Student: The target is an erythromycin esterase family protein from Nocardia rhamnosiphila, or possibly one domain of it: MRCTSSGSTPRWPGGTLRPVLEPLTDYLCEVDPGVVHLARRALDIDDRIKGTSHAAVAPRWAELPTAEQTALTAALARLSVRLRALEPLYVQRGGRHRYDLAAQRLAVAVHAEYMFPAIHGVFDGTGLPADASARDRLMADSLHWHRAHLDDPGARIVPLAHNNHIQKTPAEFDGVLALYPLGHYLATELCDDYRTMALTHTAASVPASTPTRRKSPGSW

The starting design is a 93-residue minibinder: GITKDELKKQVTDDIKKKFSKDSEVNIKSDGDILDVKIVSKDGLTTKYIKVEIIKYKGELSAFAEMGDDEDPDFPFSKLKVFKDGVKKLKKFF

The predicted pose of the binder on its target:
Amino acid sequence: MRCTSSGSTPRWPGGTLRPVLEPLTDYLCEVDPGVVHLARRALDIDDRIKGTSHAAVAPRWAELPTAEQTALTAALARLSVRLRALEPLYVQRGGRHRYDLAAQRLAVAVHAEYMFPAIHGVFDGTGLPADASARDRLMADSLHWHRAHLDDPGARIVPLAHNNHIQKTPAEFDGVLALYPLGHYLATELCDDYRTMALTHTAASVPASTPTRRKSPGSW
Amino acid sequence: GITKDELKKQVTDDIKKKFSKDSEVNIKSDGDILDVKIVSKDGLTTKYIKVEIIKYKGELSAFAEMGDDEDPDFPFSKLKVFKDGVKKLKKFF
Repeated sequence: MRCTSSGSTPRWPGGTLRPVLEPLTDYLCEVDPGVVHLARRALDIDDRIKGTSHAAVAPRWAELPTAEQTALTAALARLSVRLRALEPLYVQRGGRHRYDLAAQRLAVAVHAEYMFPAIHGVFDGTGLPADASARDRLMADSLHWHRAHLDDPGARIVPLAHNNHIQKTPAEFDGVLALYPLGHYLATELCDDYRTMALTHTAASVPASTPTRRKSPGSW
Repeated sequence: GITKDELKKQVTDDIKKKFSKDSEVNIKSDGDILDVKIVSKDGLTTKYIKVEIIKYKGELSAFAEMGDDEDPDFPFSKLKVFKDGVKKLKKFF
């Protein structure tokens, strides 16, 4: 998803969580030093599994001892609870914007960590139904975050995403739920503020607008 | 087992076979990594594939992710593993 923005926006990281975990660690050093060790533990584990893409991280994550897999999950979970509970203190110490940014960076890390076993499950055939929804949920949350932090109240956001993500209806495969797509979350949560326009490119080069109806090009 | 260079060649050949009829395929190889850029003939669509070779369960495997054609940093909707042969891609989104 690509958005026009004048500010720093937390993004789903590629093959590493360092772009969100490192700034989160620095922030915690300033506002809550007692829990920095949780963020550093998560960062240390991520540094051992990082790769060039999510497809490379998943098998490395799967080769971790179970105790380290668990330690990563627990560190992020404990941080999530604490940031939520101590929001007034964090805002007092570092301001609203820095808190909102830290919370979103942590949410990115939490959702990315969820996807490690989910992606490995694709390779290994052991995934849970609709695991990909966590990715689209985060995309919706990131868009909400970006909307909430615009400097210009008249500015509009035009997210560009593949039609599979902008559709409003849940996706199914063989009668089993495969995905709640980004468009489902946005339509539900933004109602009339959400408009979709499908952009279609085919090898046949037919110039026709496709409404919100899903269209999937053939692929590898 | 298969060597790293042999596995890279299998992956490169597979990607070129699937895409070169309708696109320009550019592959950069560096160690364990293949960076693939696929540009449609009309220049309007670009796809990226990131491939990394990893020793996994005692064997060399190539793990590949193709980015969305509108946002290459976006979801890994198409994932592929190359081992002792090509495995069919499962749709993940």

Where does it sit?

Tutor: Its strands lie across the target's T52 to E63 stretch and the helix bearing I119 and F123, with further contacts at the terminal W220. All structures and outcomes here are predicted; none is measured.

Student: Binder loop residues L89 and K91 graze the target, L89 at W220 and K91 at N164 and S216. Should L89M with K91L go into affinity maturation?

Tutor: Optional; predicted binding is about the same. M89 finds no steady partner and L91 only brushes target V122 and G218, so neither seems to anchor anything. The parent sequence, our best so far, stays.

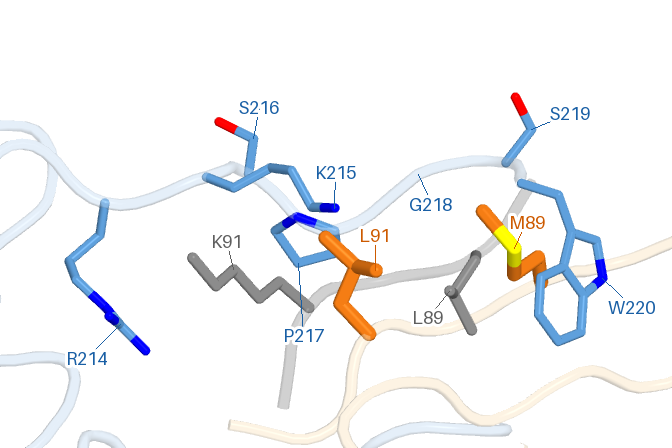
Binder mutations K91L and L89M near target R214 to W220, with old side chains gray, new ones orange and target residues blue. Dashes in these pictures mark polar contacts in a single prediction; the text counts only contacts that most of the models share.

Student: K18, in the binder's helix, rests on target W220, strand residue F63 on A55, P59 and F123, and L89 grazes W220. Do K18R, F63Y and L89F favour binding or disfavour it?

Tutor: They favour it in the prediction, and become part of the parent sequence. R18 adds a hydrogen bond to the target's S219 backbone, Y63 keeps the same partners, and F89 brushes F123. The binder also shifts, bringing its Y56 against target A62. No single mutation can take the credit.

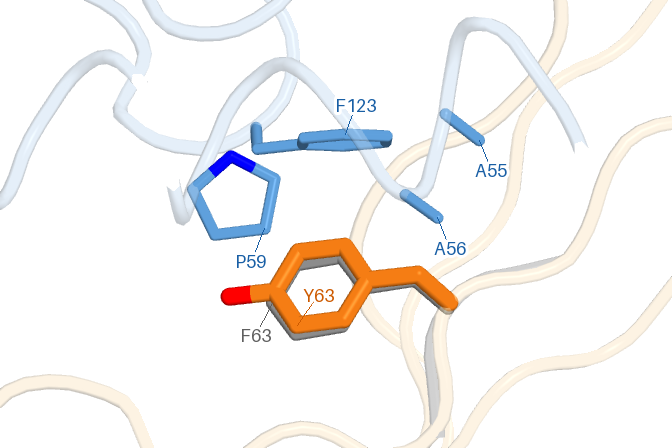
F63Y with target A55, A56, P59 and F123.

Student: Strand residue Y56 lies against target P59, A62, E63 and H120, I38 has no steady partner, and K91 skims N164. Do I38F, Y56R and K91Q render the binder less effective?

Tutor: Yes, far less by prediction, with no reliable placement on the target. Losing the ring at 56 is a plausible cause, though F38 could disturb the binder's fold.

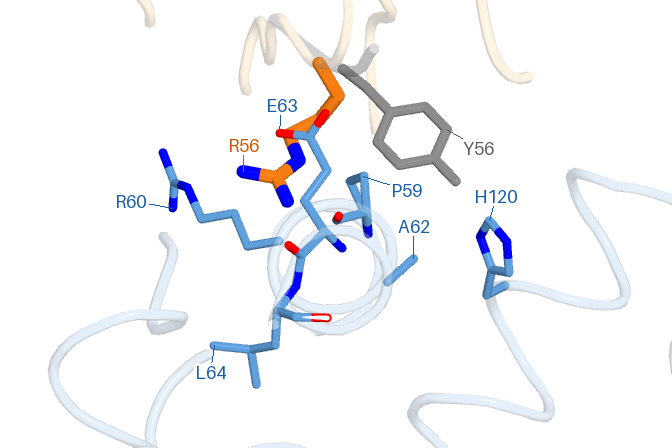
Y56R overlaid on the parent's pose, with target P59, A62, E63 and H120.

Student: Loop residue F74 meets target R135, M139, H165 and L182, K80 meets W220, and F89 brushes F123. What is the impact of F74P, K80S and F89M?

Tutor: Predicted binding strength decreases. In a shifted pose, S80 and M89 touch W220, but P74 hardly reaches R135. Proline probably cannot fill the space phenylalanine occupies.

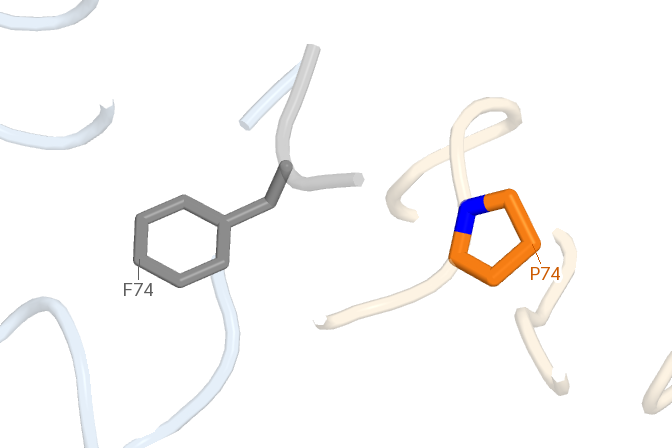
F74P, with the old binder overlaid on the new pose and no target residue near enough to draw.

Student: R18 contacts target S219 and W220, loop residue F76 sits among W12, H54, M115 and R135, and K80 touches W220. Should R18K, F76M and K80R go forward?

Tutor: No; they seem to undermine binding. K18 loses the S219 hydrogen bond, while R80 gains one to W220. M76 keeps H54 and bonds to R135 through its backbone, but gives up W12 and M115. Neighbouring binder F74 loses contacts too, suggesting a less snug loop.

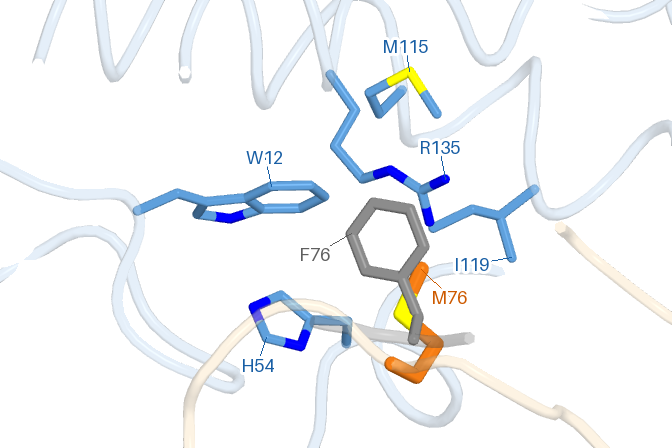
F76M with target W12, H54, M115, I119 and R135.

Student: Y63 covers target A55, P59 and F123, while strand residues M66 and F82 touch W220, the latter faintly. Do Y63V, M66V and F82M favour binding?

Tutor: They strongly disfavour it in the model, which finds no convincing complex. Valine may be too small for that hydrophobic patch, though the other mutations could contribute.

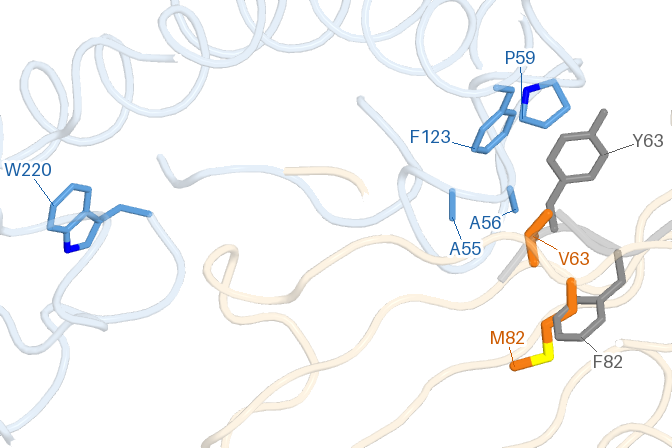
Y63V and F82M with target A55, P59, F123 and W220.

Student: Strand residue E52 hydrogen-bonds to target T52, touches A56 and forms a salt bridge with R60. R18 and Y63 sit as before. Do R18M, E52D and Y63W make the binder less effective?

Tutor: Yes, much less, by prediction; no dependable pose emerges. Aspartate may fall short and tryptophan may crowd the patch, but the effects cannot be separated.

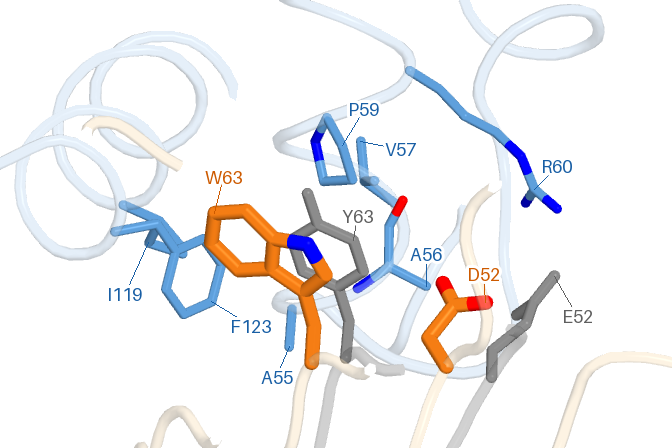
Y63W and E52D overlaid on the parent's pose, with target A55, P59, R60 and F123.

Student: Loop residue F92 nestles among target M115, I119, V122 and A132, D69 grazes R214, and Y63 covers its patch. What do Y63P, D69N and F92M do?

Tutor: Predicted binding strength falls sharply. The binder moves, P63 touches only target A55 and A56, and N69 and M92 hold nothing steadily. Two aromatic contacts disappear, and proline probably distorts the strand.

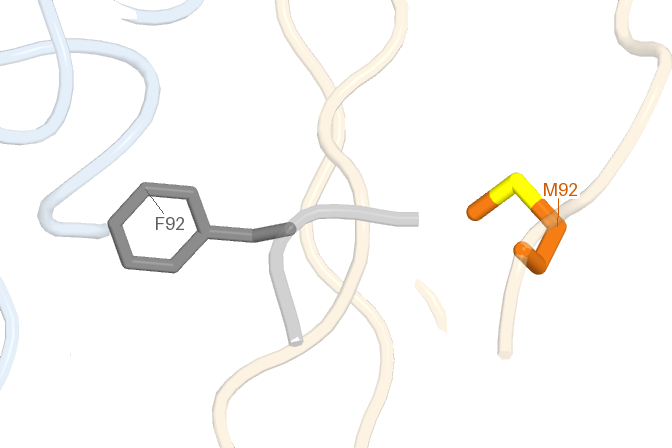
F92M, with the old binder overlaid on the new pose and no target residue within drawing range.

Student: Helix residue F19 touches target P217, G218 and W220, and I49 touches W220. Strand residue E65 meets S53 and hydrogen-bonds to H54 and the H54 and A55 backbone. Should F19M, I49Y and E65Q go forward?

Tutor: No; they seem to undermine binding badly, leaving no trustworthy pose. Backbone NH groups near a helix's start suit a carboxylate, so neutral glutamine may serve poorly. The other mutations might also upset the fold.

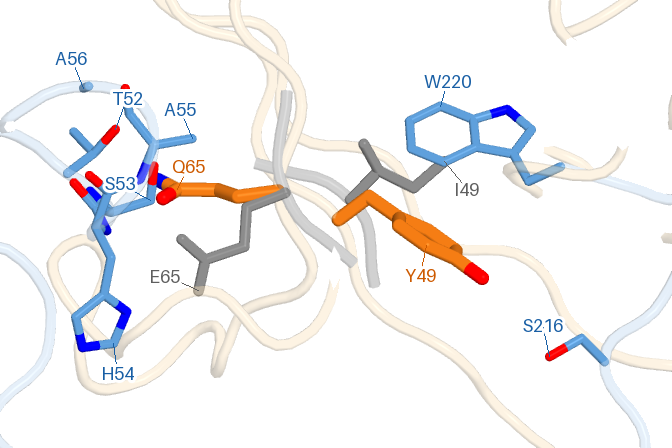
E65Q and I49Y overlaid on the parent's pose, with target S53, H54, A55 and W220.

Student: On the binder's strands, S61 has no steady partner and K78 leans on target W220. Do S61R and K78E favour binding?

Tutor: They do in the prediction, and both join the parent sequence. R61 still holds nothing and E78 still touches W220, so their own contacts don't explain it. As the pose shifts, binder F76 and K88 gain hydrogen bonds to target R135 and F123, respectively.

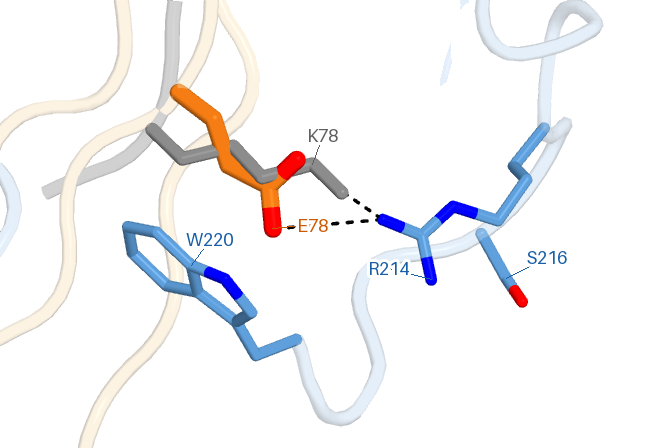
K78E with target R214, S216 and W220.

Student: Strand residue A64 touches target W220, and loop residue D73 forms a salt bridge with R11. Do A64G and D73F make the binder less effective?

Tutor: Yes, it is predicted to be less effective. G64 just brushes target A55, and F73 trades the salt bridge for T9 and H146. Binder P75 and F76 lose contacts with R135, so the loop seems displaced.

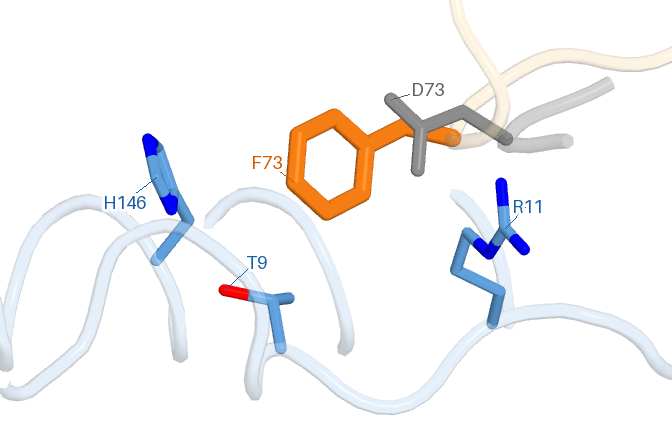
D73F with target T9, R11 and H146.

Student: D73 pairs with target R11, and loop residue K90 lies on V122 and F123. What is the impact of D73F with K90F?

Tutor: Computed binding strength decreases. F90 keeps the same partners, but F73 moves to target S142, and binder F74 loses M139 and H165. Again the salt bridge may matter, although D73F is not isolated.

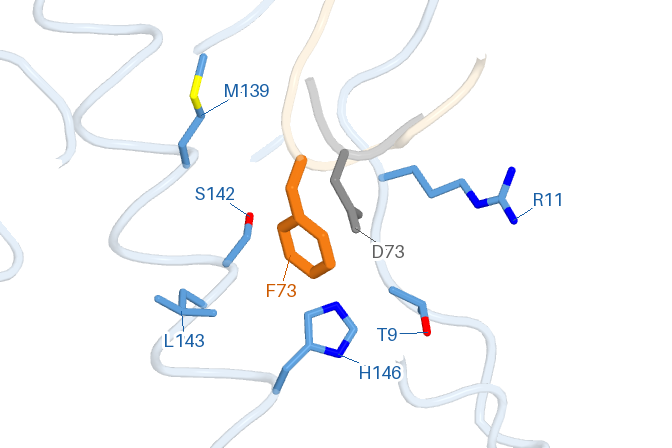
D73F with target R11, M139, S142 and H146.

Student: E52 holds target T52, A56 and R60, F74 meets M139 and H165, and F89 now meets P217 and G218. Should E52D, F74M and F89Y go forward?

Tutor: No; they seem to weaken binding. M74 keeps its partners and Y89 hydrogen-bonds to target S219. D52, however, loses the R60 salt bridge and the bond to T52's backbone, probably because it is shorter.

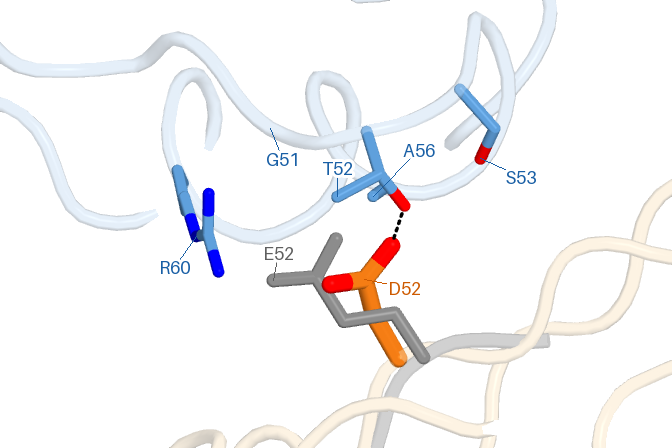
E52D with target T52, A56 and R60.

Student: D73 pairs with target R11 and E78 touches W220. The terminal F93 meets N164, A171 and L179, its backbone bonding to R135. Do D73F, E78L and F93L favour binding?

Tutor: They strongly disfavour it in the prediction. L78 and L93 have no steady partners, and F73 lands on target L143 and I157. Its changing partners across variants suggest that phenylalanine has no settled place here.

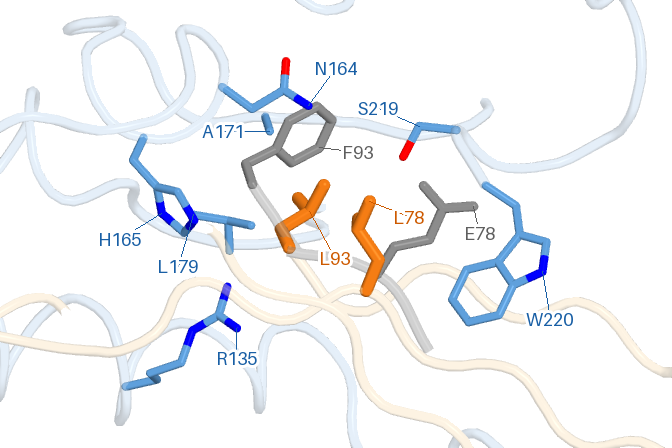
F93L and E78L with target R135, N164, L179 and W220.

Student: Strand residue T45 has no steady partner, K80 touches target W220, and F93 sits as just described. Do T45E, K80L and F93W make the binder less effective?

Tutor: No, more effective by prediction, so all enter the parent sequence. E45 holds nothing, L80 grazes target F123, and W93 only skims R135, F173 and L179. The pose shifts and binder E52 settles against target T52, but the contacts don't really explain the gain.

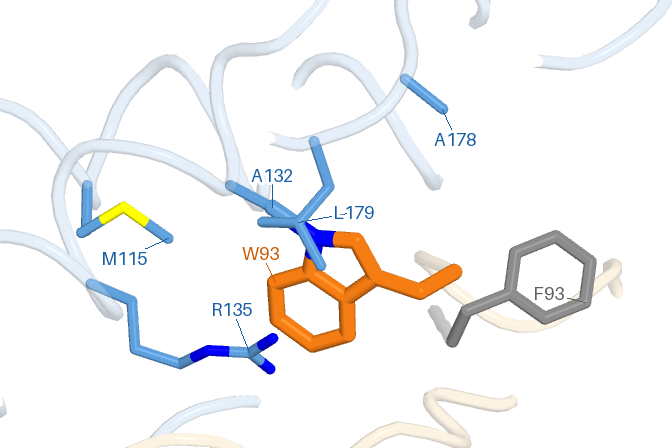
F93W, with the old binder overlaid on the new pose, beside target M115, R135 and L179.

Student: Y56 lies on target P59, A62, E63 and H120, Y63 on A55, P59 and F123, and F76 now barely reaches R135. What do Y56K, Y63F and F76P do?

Tutor: Predicted binding strength drops steeply. F63 keeps its partners, and P76 contacts target H54 and R135. K56 gains a salt bridge with E63 but loses its other partners, suggesting that charge cannot replace the ring's broad packing.

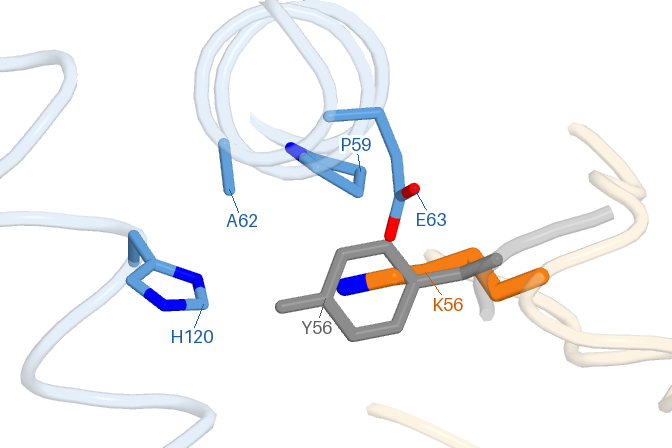
Y56K with target P59, A62, E63 and H120.

Student: Which design is best overall?

Tutor: The one carrying K18R, T45E, S61R, F63Y, K78E, K80L, L89F and F93W, predicted to bind far better than the start, with a confidently modelled interface: GITKDELKKQVTDDIKKRFSKDSEVNIKSDGDILDVKIVSKDGLETKYIKVEIIKYKGELRAYAEMGDDEDPDFPFSELLVFKDGVKKFKKFW

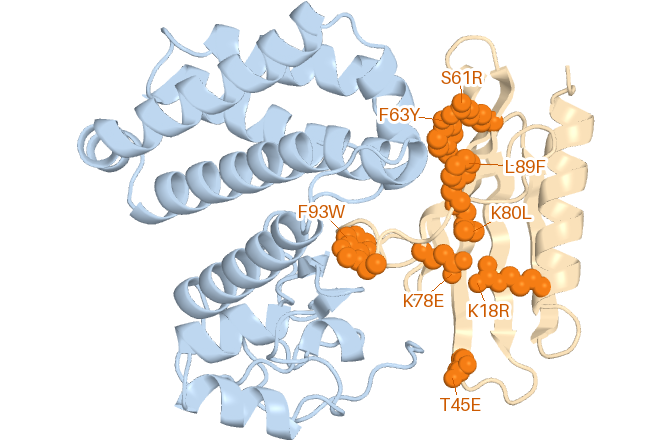
The final complex, with the target pale blue, the binder pale orange and side chains differing from the start as orange spheres.

Student: So what does this target want?

Tutor: With the caution that mutations come in groups, the predictions favour glutamate at binder 52 for target T52 and R60, glutamate at 65 for H54 and A55, and aspartate at 73 for R11. They favour aromatic packing around these: tyrosine at 56 against P59 and H120, tyrosine or phenylalanine at 63 over A55 and F123, phenylalanine at 74 by M139, and phenylalanine at 92 among M115, V122 and A132. Target W220 seems dispensable, since it drops out of the final interface.

They argue against shortening E52, neutralising E65, phenylalanine at 73, a positive charge at 56, valine, proline or tryptophan at 63, and giving up the rings at 74, 76 or 92.